The target is preprotein translocase subunit SecB.

Target sequence: MELNKQILQTFVREAHVRDFESHSEEPTVMHRIDYEKSQEDPHLFEFKLTFMFGHFGTQVDGVIESTLLIQADSEIDILQEIKANEIMFALPLYAKASALVTKLSEDRGQFPIIVPIEIWLEQ

Starting binder: ERYKRYSLNPPFDNPEETIEMLKRLKEDREASAADDDDEDATEDIIEMFEEFIEIYEEKLKEEQ

This is the structural model for those sequences.
């Protein structure tokens, strides 16, 4: 089954950086994906990533939104395909979240925090 | 109609400690909210912490 995906817009609604107090050697990672079909166009989908990442004494939390144009070559239920593959459709949002953590942490400690994209996928 | 997916890492290694951390994160974010913040985005972040608190509290009850 073939879906054509096009990212029309991605932007950061909010991003906050602060000290993170944790005794864990592993990062603390939280995220929530919300998505819905546009009322104006059945091929437009609004995705939202709410996240928190905490490690090495630094916490970043934020909200990233993206509008995707998703079209199918056949009579595919697009929403059902999204439900079956939510992570794949959210990958650009996770990549943006990783970049934000690196960018916002780079001057707070000894080194910028690098967040591999699989960190968001481990649950 | 909206659809949601959640993830928290690490899961359940110490649920009482995780719940305490989540409550602190929620309280700190509520206390630090500024007038120029995006209210909807702020609510999304706080709601995420609340939802994870509920998830972990339910898991803790199952262990008791």
């Amino acid at each position: 089954m073939e879906l054509n995906k096009q990212i029309l817009q991605t932007f950061v609604r909010e991003a906050h950086v602060r000290d993170f107090e944790s005794h864990s050697e592993e990062p603390t990672v939280m995220h929530r994906i919300d998505y819905e079909k546009s009322q104006e166009d059945p091929h437009l989908f609004e995705f939202k990533l709410t996240f928190m990442f905490g490690h090495f004494g630094t916490q970043v939390d934020g909200v990233i939104e993206s509008t995707l144009l998703i079209q199918a070559d056949s009579e595919i239920d697009i929403l059902q395909e999204i439900k079956a593959n939510e992570i794949m459709f959210a990958l650009p949002l996770y990549a943006k979240a990783s970049a934000l953590v690196t960018k916002l942490s780079e001057d707070r400690g000894q080194f910028p925090i690098i967040v591999p994209i699989e960190i968001w996928l481990e649950q | 109609e909206r659809y949601k997916r959640y993830s928290l890492n690490p899961p359940f290694d110490n649920p009482e400690e995780t719940i305490e951390m989540l409550k602190r994160l929620k309280e700190d974010r509520e206390a630090s909210a500024a007038d120029d913040d995006d209210e909807d985005a702020t609510e999304d972040i706080i709601e995420m912490f609340e939802e994870f608190i509920e998830i972990y509290e339910e898991k803790l009850k199952e262990e008791q």

Everything reported here is computed: the structures are predicted, and each verdict is a model's judgement of the predicted interface, with no laboratory assay behind it.

## Round 1: N9S

Our model estimated that N9S, made on the starting binder, did not change binding appreciably, so the parent stayed as it was. Position 9 lies near the end of the binder's first strand, which pairs with a strand of the target. In the parent, N9 made a backbone-to-backbone hydrogen bond with the target's V29 and another hydrogen bond to the target's E122. Serine kept the first and lost the second. The likely reading is that the backbone pairing matters more here than the polar contact with E122.

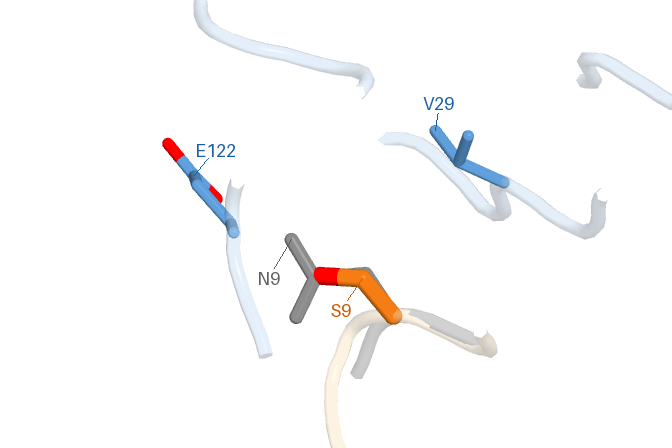
Close-up of N9S, with the old side chain in gray, the new one in orange, and the target's V29 and E122 in blue. Throughout, dashed lines are the polar contacts of just the one model drawn; the text follows the consensus of the predictions, so the two can differ.

## Round 2: M48R

The complex formed by the target and the binder bearing M48R is predicted to be far looser than with the parent, and the replacement was dropped. M48 sits on the binder's second helix, where its side chain lay against the target's M30, H31, R32, T50 and F51. With arginine there, the model could no longer place the binder with confidence, so there are no new contacts to compare. A plausible cause is charge: arginine puts a positive group where an uncharged, greasy side chain had been, and the target's own R32 is among the neighbors.

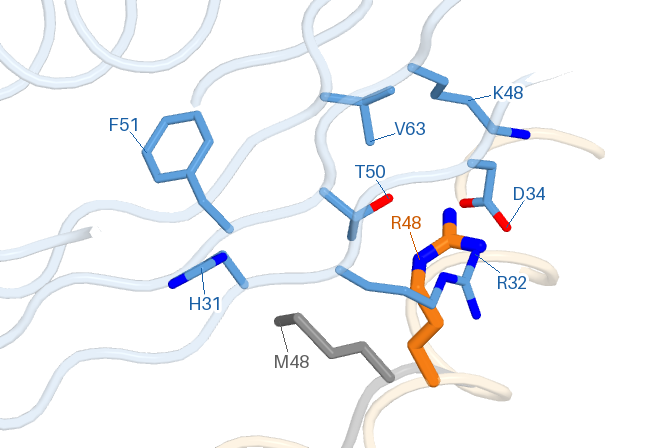
Close-up of M48R, the variant laid onto the parent's pose, with the target's H31, R32, D34, K48, T50, F51 and V63.

## Round 3: Y3Q/K4R/E39P/T42H

Entry for the Y3Q/K4R/E39P/T42H variant of this binder: by prediction, an improved binder. All four replacements were carried forward together as the new parent.

Positions 3 and 4 are in the first strand; 39 and 42 are in the loop between the two helices. Y3 had paired with the target's Y35 through the backbone, rested on Y35, L79 and K83, and hydrogen-bonded to K83. Q3 kept only a light brush with the target's Y35 and E36. K4 had lain against the target's D34, near the like-charged R32; R4 lay against Y35 instead, with the like-charged K83 close by. Position 39 had no lasting contact with the target before or after. T42 had hydrogen-bonded to the target's E14, and H42 did so through its backbone.

Elsewhere, the binder's R29 lost its salt bridge with E14, while two like-charge approaches disappeared: the binder's R2 to K48 and its D37 to E14. On balance the contacts do not explain the gain, and nothing in this round shows which of the four replacements produced it.

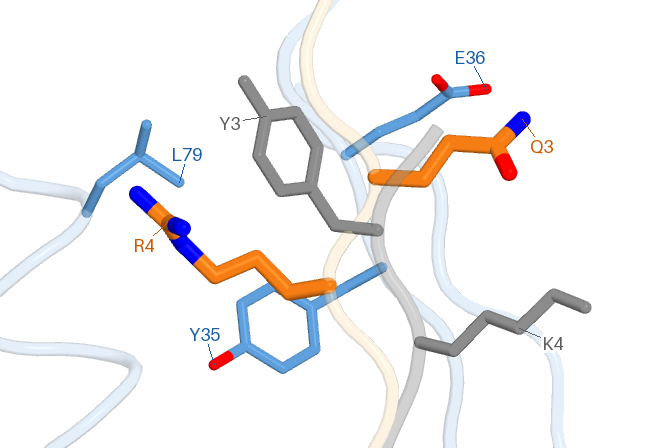
Close-up of Y3Q and K4R, the old binder laid onto the new pose, with the target's Y35, E36 and L79.

## Round 4: P11L

Variant P11L on the binder; predicted affinity roughly matched to the parent, which was kept. P11 is in the loop that follows the first strand, and it had only grazed the target's Q123. Leucine reached further, resting against the target's S24, E26 and T28. The binder's N9 also settled against V29, while its D44 moved off K48. The added contact brought no clear predicted benefit, perhaps because a greasy side chain gains little beside mostly polar neighbors.

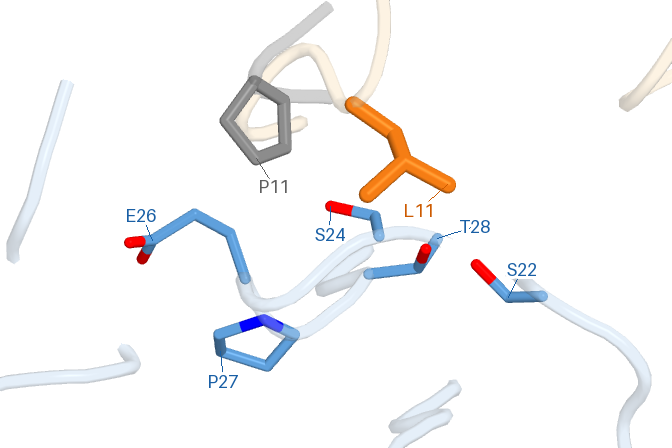
Close-up of P11L, the old binder laid onto the new pose, with the target's S22, S24, E26, P27 and T28.

## Round 5: Q3E

The complex formed by the target and the binder bearing Q3E is likely little different from the parent's, according to the model. The parent was retained. Q3, near the start of the first strand, had touched the target's Y35 and E36 only lightly. Glutamate showed a backbone-to-backbone hydrogen bond with Y35 and lay against that residue, and the binder's S7 gained a hydrogen bond to the target's H31. These contacts look better on paper, yet the verdict hardly moved, and the contacts do not say why.

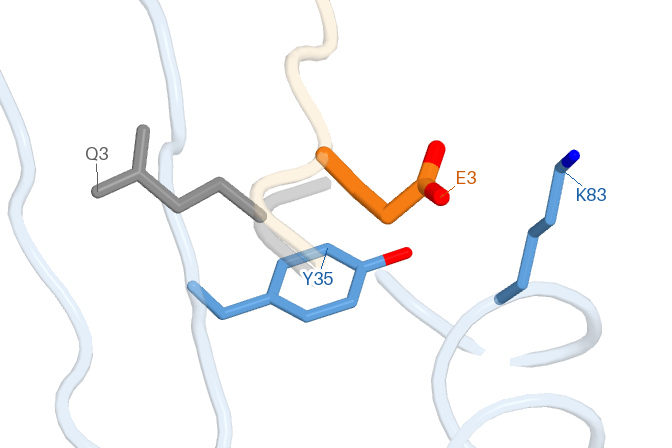
Close-up of Q3E, the old binder laid onto the new pose, with the target's Y35 and K83.

## Round 6: R5K/P10L/P11H/M48N

Our model estimated that R5K/P10L/P11H/M48N greatly diminished binding, and none of the four was kept. In the parent, R5 on the first strand formed a salt bridge with the target's D34, with R32 close by. P10 and P11, in the loop after that strand, only skimmed V29 and Q123. M48, on the second helix, lay against M30, H31, R32, T50 and F51. The variant gave no reliable placement on the target, so its new contacts cannot be read.

The replacements were not separated, so the blame cannot be assigned. M48N is a reasonable suspect, because it puts a polar side chain at the position where arginine alone had already been predicted to do great harm.

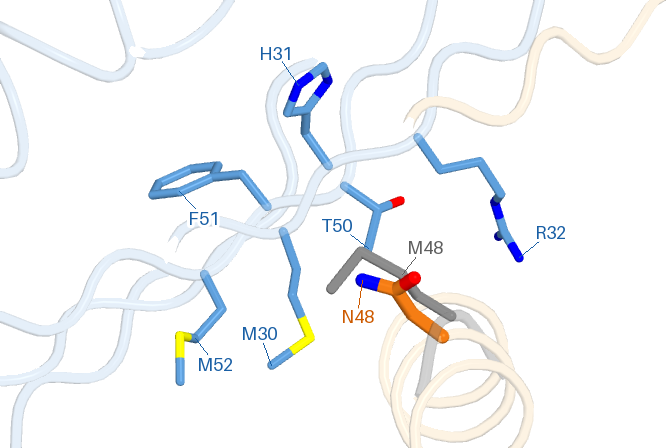
Close-up of M48N, with the target's M30, H31, R32, T50, F51 and M52.

## Round 7: R29Q

Entry for the R29Q variant of this binder: predicted to be an improved binder, and carried forward as the new parent. Position 29 is on the first helix. Arginine there had rested on the target's H16 and formed a salt bridge with D61. Glutamine gave up that charge pairing and hydrogen-bonded to both R18 and D61 of the target. The binder's D44 also lost its contact with K48.

As the only replacement in the round, R29Q can be credited with the gain. A likely reason is that a neutral side chain suits a spot between a positive and a negative residue, where arginine would be unwelcome to R18.

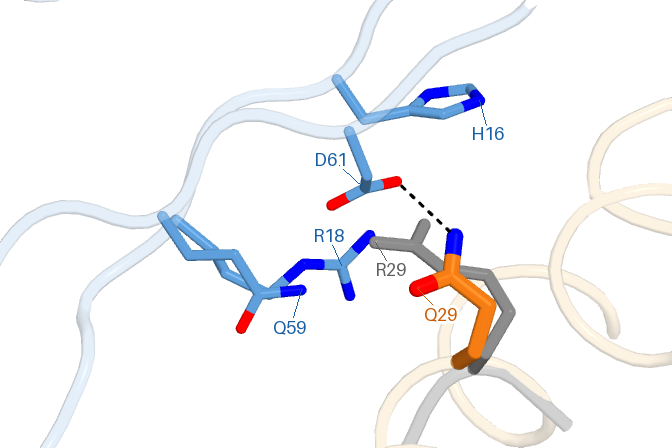
Close-up of R29Q, with the target's H16, R18, Q59 and D61.

## Round 8: R4H/P10F/I45E/F52W

Variant R4H/P10F/I45E/F52W on the binder; predicted affinity greatly decreased relative to the parent, so all four were discarded. R4, on the first strand, had formed a salt bridge with the target's D34 and lain against R32 and D34. P10, in the following loop, had no lasting contact. On the second helix, I45 had rested on D61, G62 and V63, and F52 on M30. Again the model found no dependable placement for the variant.

The cause cannot be pinned to one replacement. I45E stands out as a possible culprit, since it swaps a greasy side chain for a negative one right beside the target's negatively charged D61.

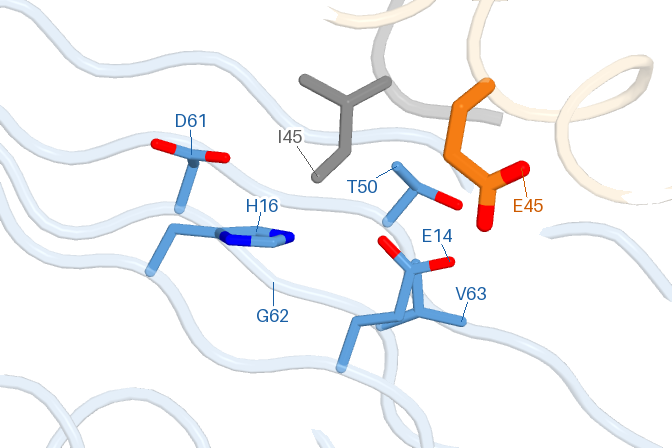
Close-up of I45E, with the target's E14, H16, T50, D61, G62 and V63.

## Round 9: Q3K

The complex formed by the target and the binder bearing Q3K is, by prediction, about as tight as the parent's, and the parent stood. In this parent, Q3 on the first strand paired with the target's Y35 through the backbone and lay against Y35 and K83. Lysine kept the pairing and the contact with Y35 but no longer rested on K83. The backbone pairing, which does not depend on the side chain, may be what matters most at this position.

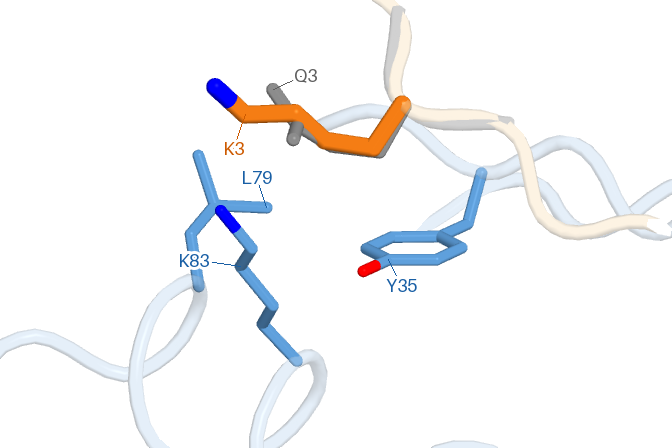
Close-up of Q3K, with the target's Y35, L79 and K83.

## Round 10: F49L

Our model estimated that F49L left binding about where it was, and the parent was kept. F49 is on the second helix and had nestled against the target's M30 and M52. Leucine still covered M30 but lost M52. The binder's Q29 moved against M52 while giving up its hydrogen bond to R18. Leucine is smaller than phenylalanine but still greasy, which probably explains why the swap was tolerated.

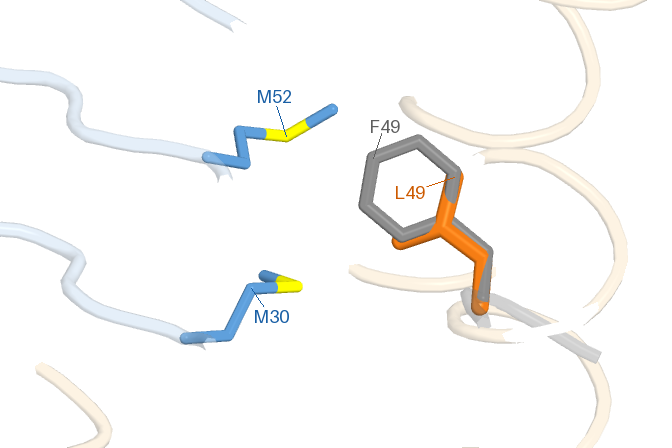
Close-up of F49L, with the target's M30 and M52.

## Round 11: L8A

Entry for the L8A variant of this binder: an equivalent binder, as far as the prediction can tell, and not carried forward. L8 is on the first strand, where it had covered the target's M30. Alanine made only faint contact with V29, M30, E122 and Q123, and the binder's Q29 lost its hydrogen bond to D61. A loss might have been expected from so much trimming. That none appeared suggests the leucine side chain contributes little here.

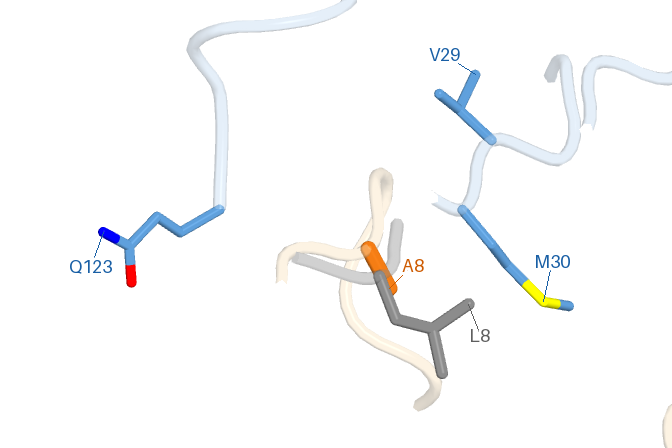
Close-up of L8A, with the target's V29, M30 and Q123.

## Round 12: L25V

Variant L25V on the binder; predicted affinity decreased relative to the parent, which was therefore kept. L25 sits on the first helix and had lain against the target's M52. Valine left M52 and touched F20 instead. Both side chains are greasy, so size is the likelier issue: valine is shorter and may not fill the space beside M52.

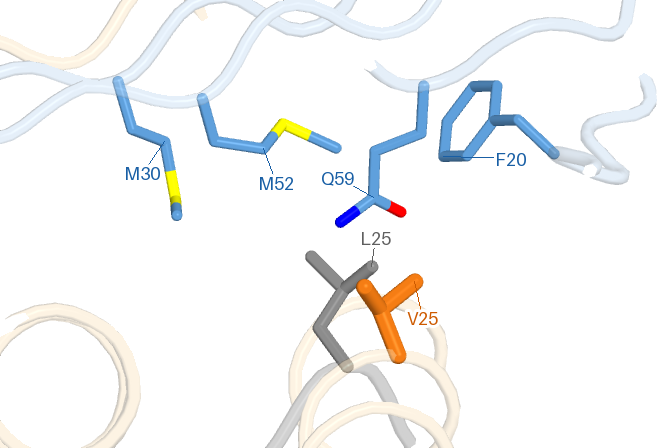
Close-up of L25V, with the target's F20, M30, M52 and Q59.

## Round 13: P10T

The complex formed by the target and the binder bearing P10T is likely tighter than the parent's, by the model's estimate, and P10T joined the new parent. Position 10 is in the loop just after the first strand. Proline had made no lasting contact with the target; threonine came lightly against P27 and T28. The replacement was made alone, so the gain belongs to it, but such slight contacts hardly account for it.

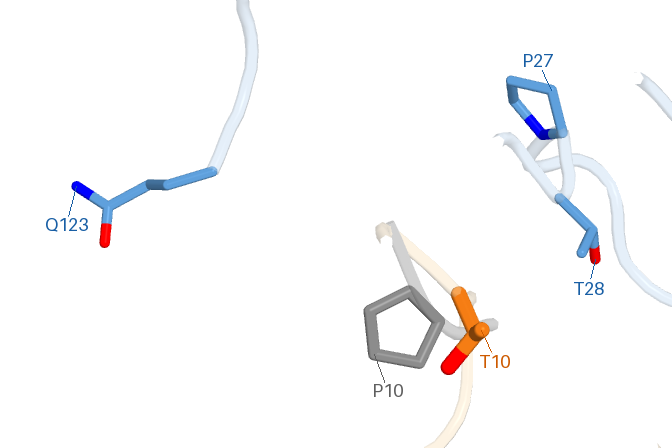
Close-up of P10T, with the target's P27, T28 and Q123.

## Round 14: R5S

Our model estimated that R5S did not change binding noticeably, and the parent stayed. R5, on the first strand, had paired with the target's I33 through the backbone and formed a salt bridge with E86. Serine kept the pairing with I33 and replaced the salt bridge with a hydrogen bond to E86. Keeping the strand pairing and a polar link to E86 may have been enough to offset the lost charge.

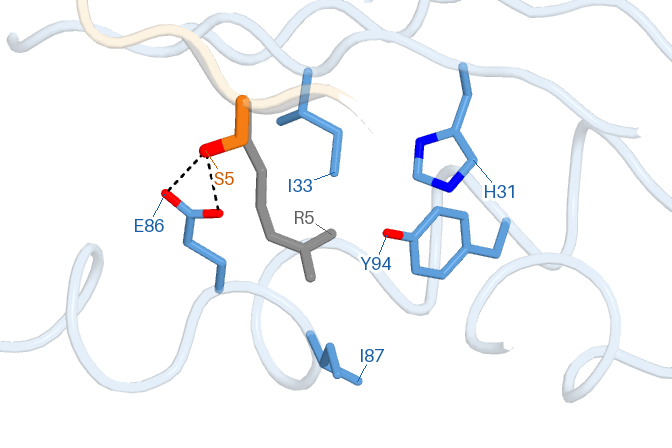
Close-up of R5S, with the target's H31, I33, E86, I87 and Y94.

## Round 15: D28E

Entry for the D28E variant of this binder: predicted to be an equivalent binder, so the parent was left alone. D28 is on the first helix and had come only lightly against the target's R18. With glutamate in place, the residue's backbone hydrogen-bonded to R18. The replacement keeps the negative charge near a positive residue, which fits the small effect.

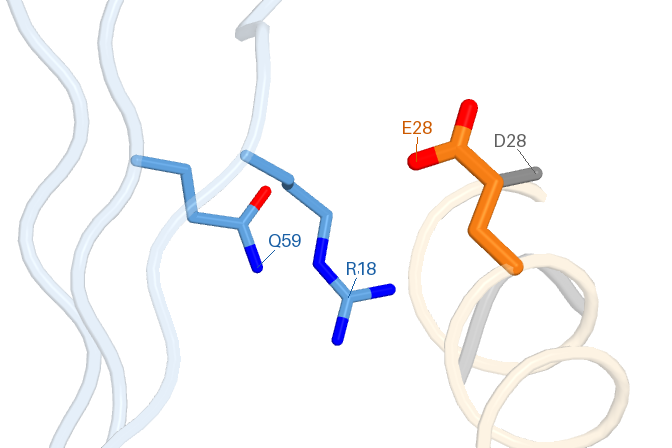
Close-up of D28E, with the target's R18 and Q59.

## Round 16: N9S

Variant N9S, now tried on the updated parent; predicted affinity again roughly matched, and asparagine stayed. As before, the strand residue kept its backbone pairing with the target's V29 and lost its hydrogen bond to E122. This time the binder's R2 gained a salt bridge with E36, and its S7 a hydrogen bond to H31. Those gains may have offset the loss, though the first test of N9S was also neutral without them.

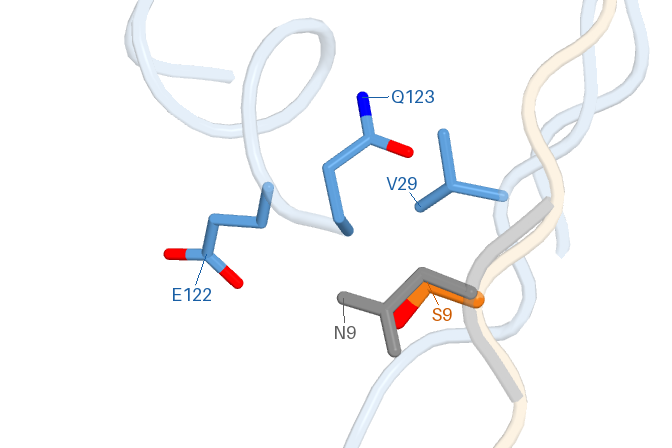
Close-up of N9S on the updated parent, with the target's V29, E122 and Q123.

## Round 17: E51D

The complex formed by the target and the binder bearing E51D is likely no different from the parent's, to the precision of the prediction. The parent was kept. E51 is on the second helix, in a salt bridge with the target's R32. Aspartate is one carbon shorter but carries the same charge, and it held the same salt bridge, which probably explains the result.

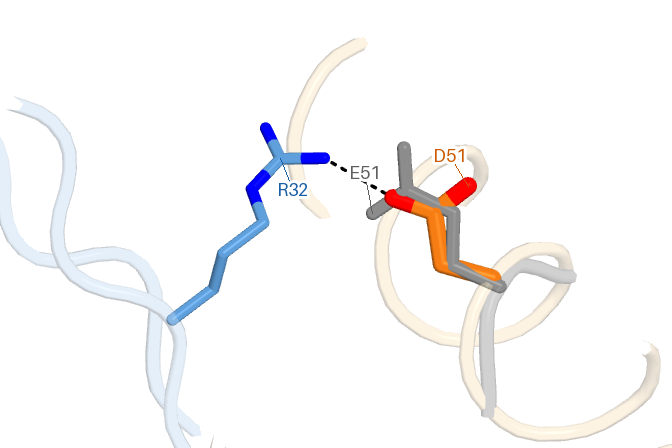
Close-up of E51D, with the target's R32.

## Round 18: Q3N

Our model estimated that Q3N left binding essentially unchanged, and glutamine remained. Both residues paired with the target's Y35 through the backbone and lay against it. The asparagine side chain added a hydrogen bond to the backbone of Y35. Nearby, the binder's R5 came to rest on I87, while its R2 lost contact with D34. The extra hydrogen bond seems to have counted for little.

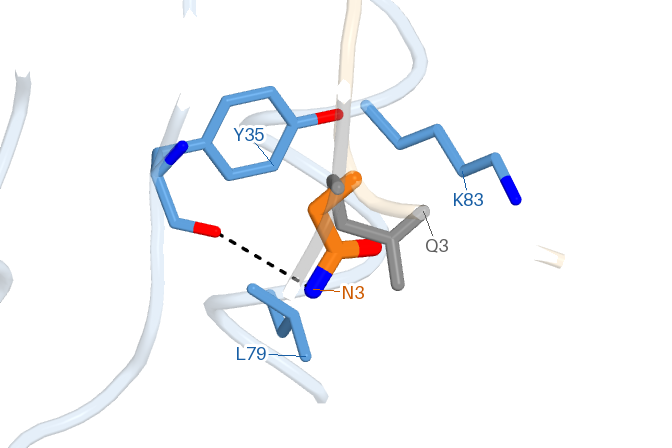
Close-up of Q3N, with the target's Y35, L79 and K83.

## The final design

The best design overall is the parent that emerged from P10T. It carries Y3Q/K4R/E39P/T42H, R29Q and P10T, and it is predicted to bind far better than the starting binder.

Final binder: ERQRRYSLNTPFDNPEETIEMLKRLKEDQEASAADDDDPDAHEDIIEMFEEFIEIYEEKLKEEQ

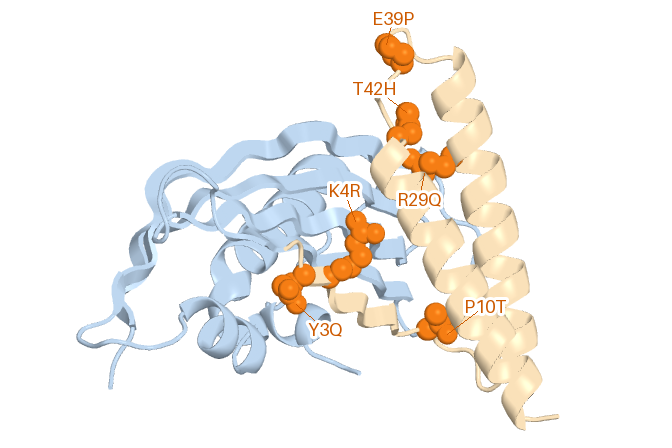
The whole final complex, with the target in pale blue, the binder in pale orange, and the side chains that differ from the start as orange spheres.

## What this target wants from a binder

The predictions favor a binder whose first strand pairs with the target's edge strand while two helices cover the greasy patch around M30, M52 and F51. In the final model, binder positions 3, 5, 7 and 9 pair through their backbones with the target's Y35, I33, H31 and V29. Side chains there appear flexible: at position 3, glutamine, glutamate, lysine and asparagine were predicted to be nearly equal, as were arginine and serine at 5, and asparagine and serine at 9.

The greasy positions differ in how much they tolerate. Position 48 calls for an uncharged, greasy side chain such as methionine: arginine alone was predicted to be very damaging, and asparagine appeared in a group that failed badly. Position 25 favors leucine over the shorter valine. Position 49 accepts leucine in place of phenylalanine, and position 8 even accepts alanine. Isoleucine at 45 is worth keeping beside D61, G62 and V63, though the case against glutamate there comes only from a combined round.

Charge should follow the target's own. Acids at binder positions 44, 47 and 51 face R32, with 44 also reaching K48; only 51 was tested, and aspartate served as well as glutamate. At position 29, between R18 and D61, neutral glutamine is favored over arginine.

In the loop after the strand, threonine is favored over proline at position 10, for reasons the contacts leave unclear, while leucine at 11 brought no clear change. The benefit of Q3, R4, P39 and H42 was seen only for the four together, so they are best kept as a set until they are tested apart. Above all, the predictions advise against putting charged or strongly polar side chains into the greasy contacts of the second helix.